# Mutations in a minibinder against a Rhodobacterales gene transfer agent protein

The starting design is a helical minibinder of 91 residues that lays its second and third helices across the strands of its target, a gene transfer agent protein from Rhodobacterales.

Target sequence: MQKEFRALLKGSAAVSALASAIDWGLLPQSVALPAIALELIDNADGLTMQGPDGLWRGRVQVDCYAGTYGGAVALSEAVIDLLSGYRSGNWRLIMLVAQRSNTETRASDQPYRISVDFMTNWRKTNG

Starting design: GPNYMPPGLARRSLQELLRNAQQRLREAEAQGEAARVQAKIMRHAIATLRRLLASGEPMEESVVDLLANVVLGPRKARRFMARVRAEAARQ

Structure prediction before any mutation:
């Protein structure tokens, strides 16, 4: 599921035009902005798991970093436009479930960040 | 394979979630700036629910569960899905 989620973002022209990096886990401090960090959220027992019906259920946090607030907004909107309501192939549904920002708490030397959470249902196709 | 809901139960369940999402959207819009994110989330849920209802596709139980969590939040989604699963078991 994780490789396939990253592949959705990498395959989007709108997202790829904005983000210089899209990776799971922490991004290096030196990463070129805008950039996306991906994290599985512990809201469903810590990890995306295959259920009895053969579906992987998950919640993914997508952190959209940029040097300006407007840049973080633009990147987050491109991500939301791609992912929320997505239902195609092995992706049975992806839905936006939360959004938050660091604008009020950021230090002046930290990038702007908009975090968006998606709930996911993904089915592995056996080939 | 996927656990598909009985078609009539799927339709009624999605219709109930749509009504709830519409109510949550109205509430969020009435509350000003603090609720703008909730309104956005509900607009996406409403659009998706309308598409699924219009499609008539067989519906995975896990997809209904996902939408219930988005629309109702986790506690109310658990109660909703328990009711739905109990009804499915009687069919």
């Amino acid at each position: 599921m994780q490789k396939e989620f990253r592949a959705l973002l990498k395959g989007s022209a709108a997202v790829s035009a904005l983000a210089s990096a899209i990776d799971w886990g922490l991004l290096p401090q030196s990463v070129a902005l805008p950039a996306i960090a991906l994290e599985l959220i512990d809201n469903a027992d810590g990890l995306t798991m295959q259920g009895p019906d053969g579906l992987w259920r998950g919640r993914v946090q997508v952190d959209c970093y940029a040097g300006t607030y407007g840049g973080a907004v633009a990147l987050s909107e491109a991500v939301i436009d791609l992912l929320s309501g997505y239902r195609s192939g092995n992706w049975r549904l992806i839905m936006l479930v939360a959004q938050r920002s660091n604008t009020e708490t950021r230090a002046s030397d930290q990038p702007y960040r908009i975090s968006v959470d998606f709930m996911t249902n993904w089915r592995k196709t056996n080939g | 394979g996927p656990n598909y809901m009985p078609p009539g139960l799927a339709r009624r369940s999605l219709q109930e979630l749509l009504r709830n999402a519409q109510q949550r959207l109205r509430e969020a819009e009435a509350q000003g700036e603090a609720a703008r994110v909730q309104a956005k989330i509900m607009r996406h849920a409403i659009a998706t629910l309308r598409r699924l209802l219009a499609s008539g596709e067989p519906m995975e139980e896990s997809v209904v569960d996902l939408l219930a969590n988005v629309v109702l939040g986790p506690r109310k989604a658990r109660r909703f899905m328990a009711r739905v699963r109990a009804e499915a078991a009687r069919q």

Binder residues I41, T48, V63, L66, L67 and V70 cover a largely nonpolar surface that includes the target's L93, M95, L96, V97 and M119. Around it, binder K40 pairs with target E77, and glutamates in the loop between the two helices meet target R87 and R92. All structures and outcomes here come from a computer model, so they are plausible predictions that have not been checked by experiment.

Each mutant is compared with its parent, the best design up to that point. Residues belong to the binder unless marked as the target's.

1. Q: Loop residue P2 rests against target R123, and I41 in helix 2 lies on target L96 and V97. What do P2->Y and I41->F do together?
A: The mutant scores above the start and becomes the parent. Y2 hydrogen-bonds to target R123 and reaches target L55, while F41 extends along the target strand from L96 to Q99. V37 and V70 lose their steady contacts. Broader coverage by an aromatic ring may explain the gain, but this pair alone cannot show which mutation is responsible.

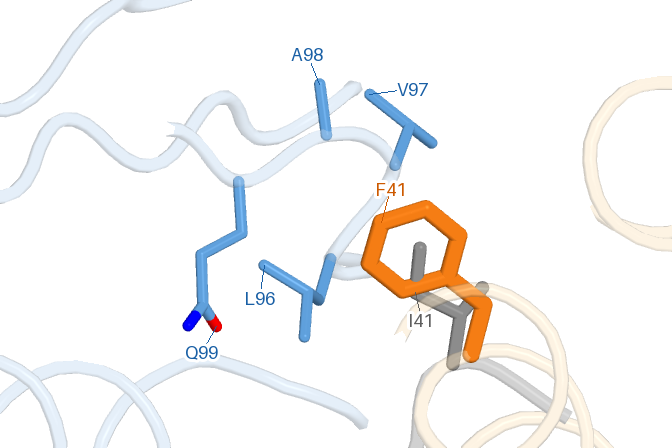
I41->F beside target L96, V97, A98 and Q99, with the old side chain gray, the new one orange and target residues blue. Here and below, any dashes link polar atoms that lie close in one sampled model; a bond that most other predictions lack is treated as absent in the text.

2. Q: M5, in the N-terminal loop, has no lasting contact with the target. How does M5->L fare?
A: It scores about level with the parent and is not kept. L5 also stays clear of the target, and a new salt bridge from D65 to target R57 brings no evident benefit.

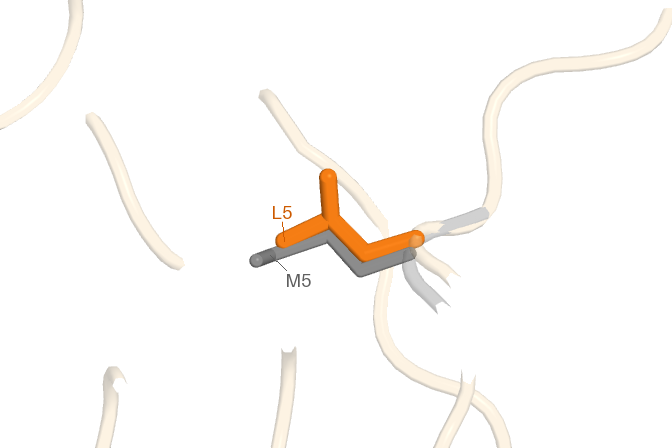
M5->L, with no target residue near enough to be drawn.

3. Q: Loop residue E60 forms salt bridges with target R87 and R92 and touches target L55. V63 in helix 3 sits against target R92 and L93. What follows from E60->Y with V63->E?
A: The pair scores far below the parent. Y60 gives up the salt bridges and hydrogen-bonds to target R123, while E63 takes them over but leaves target L93. Relocating the charge probably fails to repay the loss of valine's nonpolar contact, though either mutation could contribute.

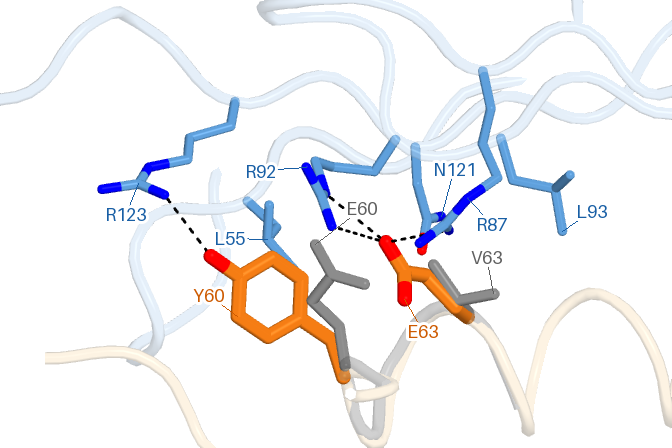
E60->Y and V63->E among target L55, R87, R92, L93, N121 and R123.

4. Q: V63 touches target R92 and L93, and L66, a turn further along helix 3, nestles among target L93, M95, M119, T120 and N121. What happens with V63->E and L66->D?
A: This mutant falls far below the parent. E63 forms salt bridges with target R87 and R92, and D66 with target R57, but position 66 no longer covers target L93 and M95. The new charge pairs seem a poor exchange for buried hydrophobic surface.

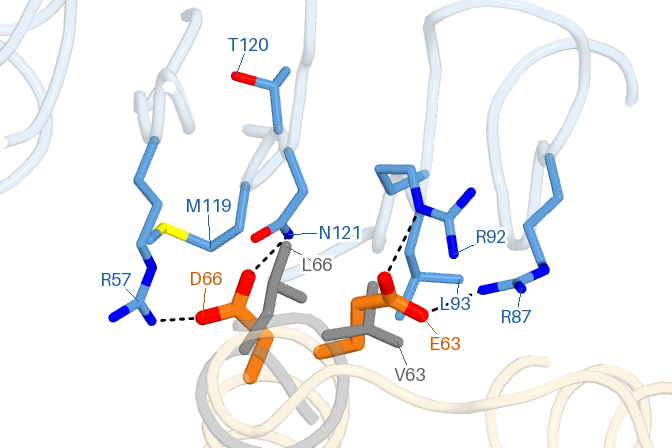
V63->E and L66->D near target R57, R87, R92, L93, M119 and N121.

5. Q: Loop residue M59 only grazes target R87, while L66 occupies the patch around target L93, M95 and M119. How do M59->W and L66->W compare?
A: Together they score below the parent. W59 leans on target R87 and R92, and W66 keeps leucine's contacts while adding target R57. However, E60 loses its salt bridge to target R87, and the backbone hydrogen bond from P58 shifts to target R92. The added bulk may unsettle this loop.

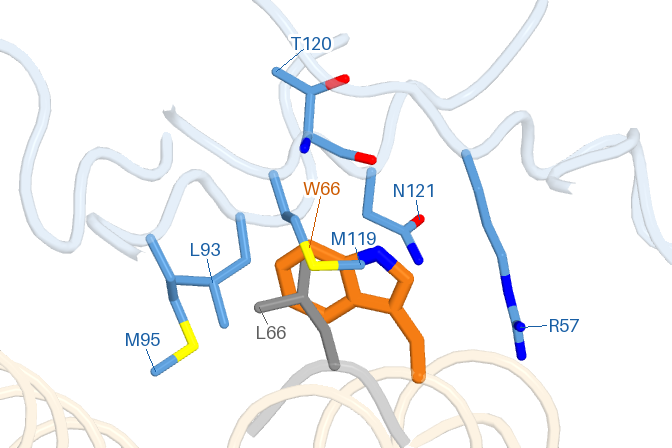
L66->W with target R57, L93, M95, M119, T120 and N121.

6. Q: Y2 touches target L55 and R123, and L66 lies between target L93, M95 and M119. What is the effect of Y2->S with L66->M?
A: The result is below the parent. S2 lets go of the target, whereas M66 retains all of leucine's partners. That makes the small serine the likelier cause, although the mutations are not separated here.

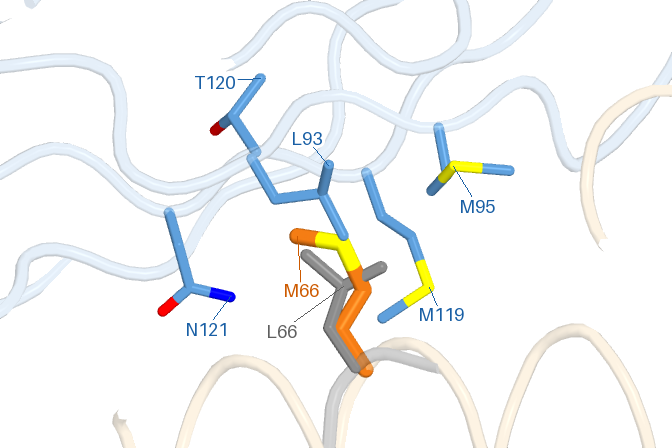
L66->M against target L93, M95, M119, T120 and N121.

7. Q: K40 in helix 2 forms a salt bridge with target E77, lies along target L96 and hydrogen-bonds to target Q99. L66 covers target L93 and M95. Where do K40->I and L66->R leave the design?
A: It scores far below the parent. I40 holds none of lysine's contacts. R66 hydrogen-bonds to target T120 and N121, but abandons target L93 and M95 and sits against the like-charged target R57. Both mutations plausibly do harm.

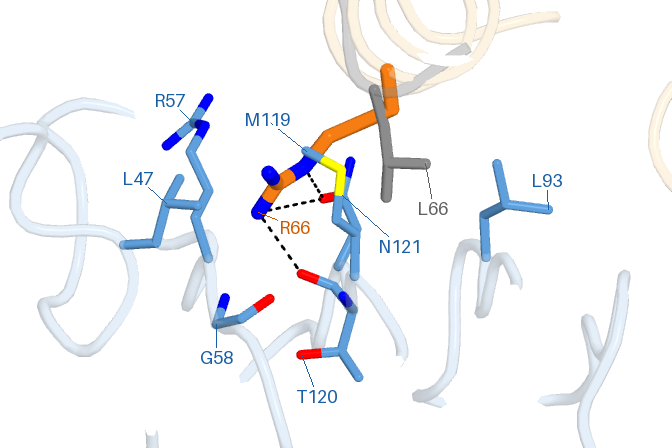
L66->R near target R57, L93, M119, T120 and N121.

8. Q: V37 in helix 2 just brushes target Q99, and L66 rests on the patch around target M95 and M119. What comes of V37->W with L66->Y?
A: The mutant roughly ties with the parent, which stays. W37 settles against target Q99. Y66 preserves most of leucine's contacts and hydrogen-bonds to the backbone of target M95 and M119, while N69 loses touch with target M119. A ring appears tolerable at 66, unless the two mutations offset each other.

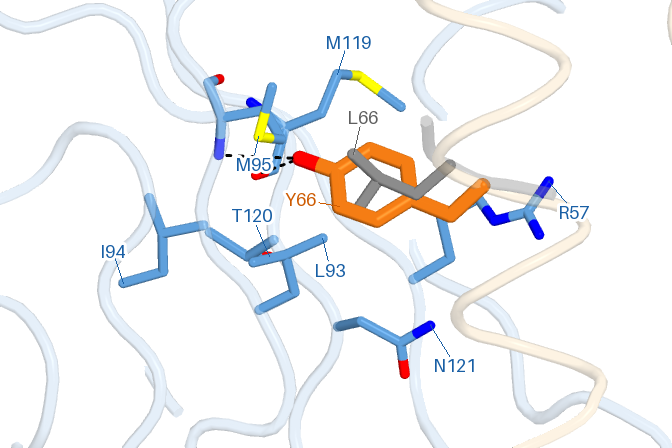
L66->Y with target R57, L93, M95, M119 and N121.

9. Q: H44 in helix 2 touches target S84 and hydrogen-bonds to it. How does H44->Y score?
A: About the same as the parent, so histidine remains. Y44 lies against target I80 and S84 and hydrogen-bonds to target D81, but K40 loses its salt bridge to target E77. The gains and losses may cancel.

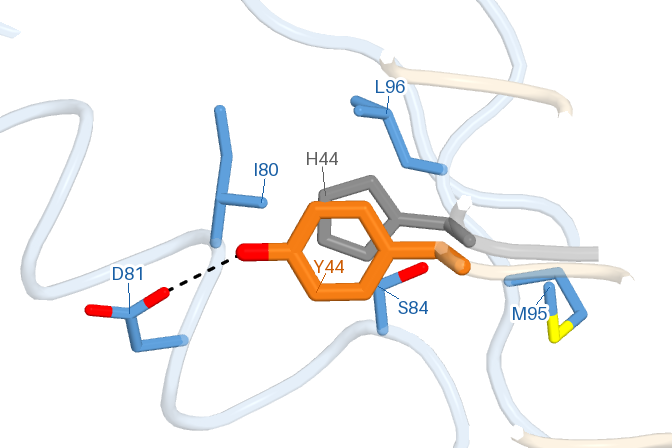
H44->Y beside target I80, D81, S84, M95 and L96.

10. Q: Y2 contacts target L55 and hydrogen-bonds to target R123, while M5 has no regular partner on the target. What do Y2->P and M5->L do?
A: This mutant scores above the parent, and both mutations are carried forward. P2 touches only target R123, L5 stays off the target, and V70 regains target V97. Since M5->L alone was neutral, the return of proline probably matters, at least alongside L5. Its rigidity may steady the loop. In hindsight, F41 is the likelier source of the first mutant's gain.

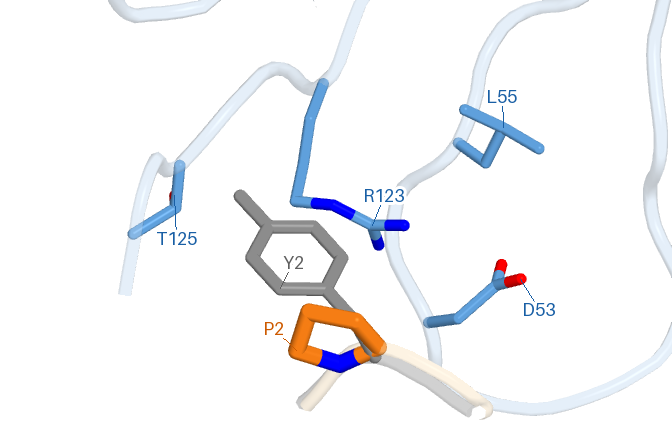
Y2->P near target D53, L55, R123 and T125.

11. Q: P2 rests on target R123, and V37 skims target Q99. What is the outcome of P2->I with V37->A?
A: The pair scores below the parent. I2 touches target L55 in place of R123, A37 is out of reach of the target, and V70 slips off target V97. Losing proline's constraint or trimming the valine could each be the cause.

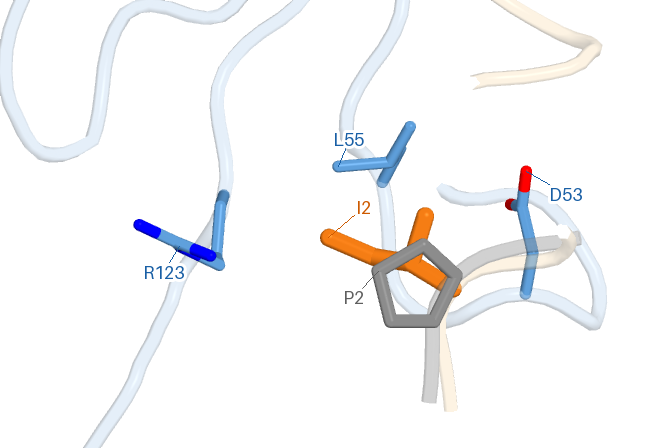
P2->I with target D53, L55 and R123.

12. Q: A35 in helix 2 makes no sustained contact with the target. How does A35->G fare?
A: It scores above the parent and replaces it. G35 makes no contact either, and S62 now hydrogen-bonds to target N121 through its backbone. The contacts do not explain the gain, and glycine usually makes a helix less stable.

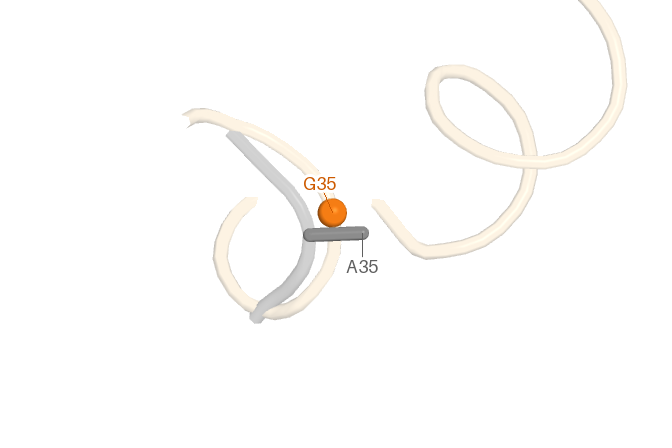
A35->G, with no target residue close enough to appear.

13. Q: L52 in helix 2 has only a glancing contact with target R87. What does L52->A change?
A: The score hardly moves, and the parent is retained. A52 does not reach the target, R51 loses its hydrogen bond to target G85, and E60 trades its salt bridge with target R87 for one with target R123. The leucine seems to contribute little.

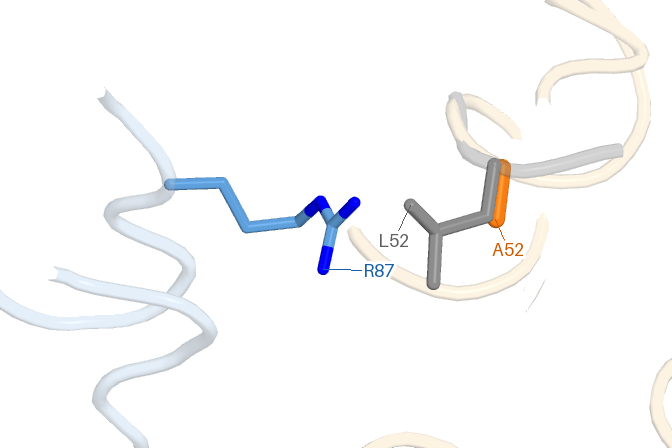
L52->A beside target R87.

14. Q: N20 in helix 1 is off the interface, and L66 contacts target L93, M95 and M119 through N121. What happens with N20->Q and L66->M?
A: The mutant scores on a par with the parent and is set aside. Q20 remains off the interface, and M66 meets the same residues as leucine. Flexible, nonpolar methionine looks like a fair substitute, which supports Y2->S as the liability in mutant 6.

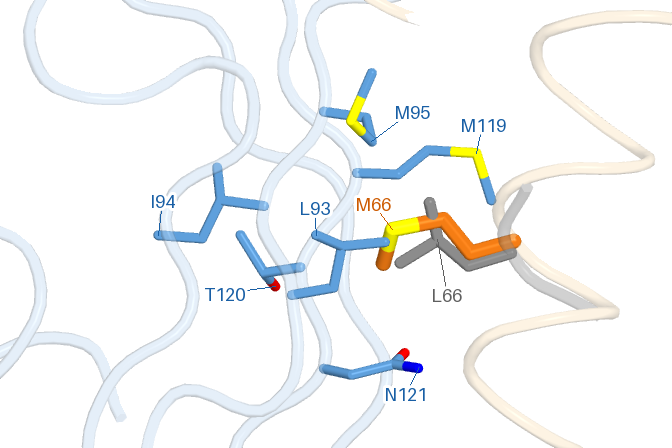
L66->M among target L93, I94, M95, M119, T120 and N121.

15. Q: P2 touches target R123, and K40 engages target E77, L96 and Q99. How do P2->E and K40->R compare?
A: They score about even with the parent, and neither is kept. E2 adds a salt bridge to target R123 and R40 reproduces lysine's contacts, while D65 loses its salt bridge to target R57. Either long, positive side chain appears to suit position 40.

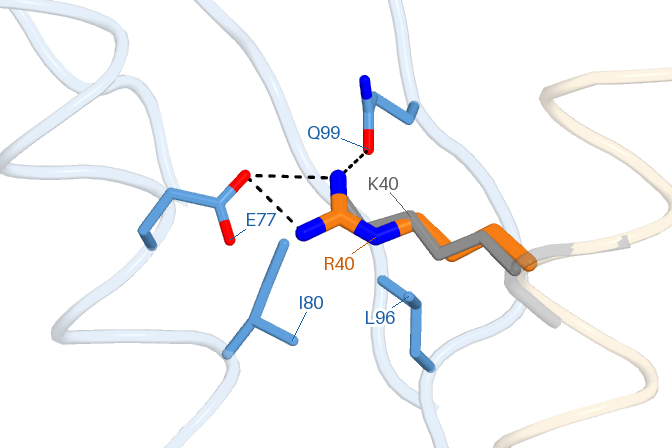
K40->R with target E77, I80, L96 and Q99.

16. Q: L67 in helix 3 lies against target L93 and M95. What is the result of L67->M?
A: The score is essentially unchanged, so the parent stands. M67 covers the same target residues, probably because it resembles leucine in size and hydrophobicity. K40 loses contact with target L96 at no apparent cost.

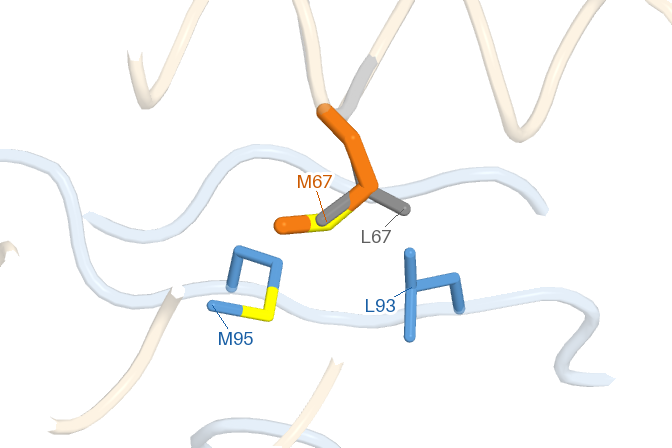
L67->M against target L93 and M95.

The best design overall is mutant 12, which differs from the start by M5->L, A35->G and I41->F. It scores far above the starting design, and its interface is predicted with confidence.

Final design: GPNYLPPGLARRSLQELLRNAQQRLREAEAQGEAGRVQAKFMRHAIATLRRLLASGEPMEESVVDLLANVVLGPRKARRFMARVRAEAARQ

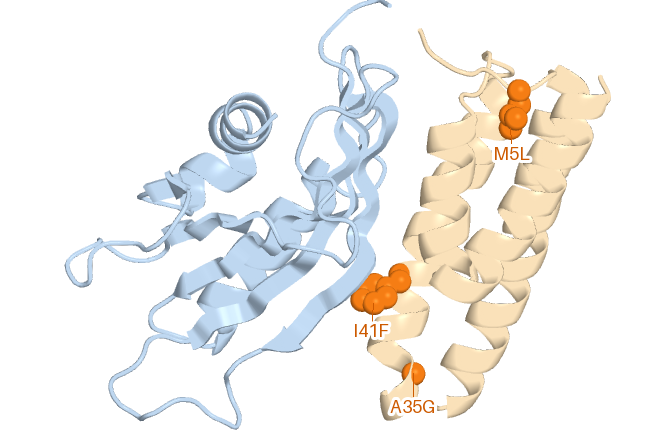
The whole final complex, with the target pale blue, the binder pale orange and the side chains that differ from the start as orange spheres.

The predictions favor a binder that covers the target's nonpolar strands with nonpolar side chains. T48, V63, L66, L67 and V70 gather over target L93 and M95, and the ring of F41 spans target L96 to Q99. Position 66 appears to accept leucine, methionine or tyrosine, and position 67 leucine or methionine.

Around this core, the predictions favor complementary polar groups: lysine or arginine at 40 facing target E77, histidine or tyrosine at 44 beside target S84, and glutamates at 57 and 60 near target R87 and R92. Proline suits position 2 against target R123, with glutamate apparently tolerated. L5 and G35 belong to the best design without any direct role at the interface.

The changes to avoid were all tested in pairs, so individual blame is uncertain. Every mutant with a charge at 63 or 66 scores far below its parent, even when new salt bridges or hydrogen bonds form. The predictions also disfavor the combinations that remove the charge at 40 or 60, put tryptophan at both 59 and 66, or place serine or isoleucine at 2.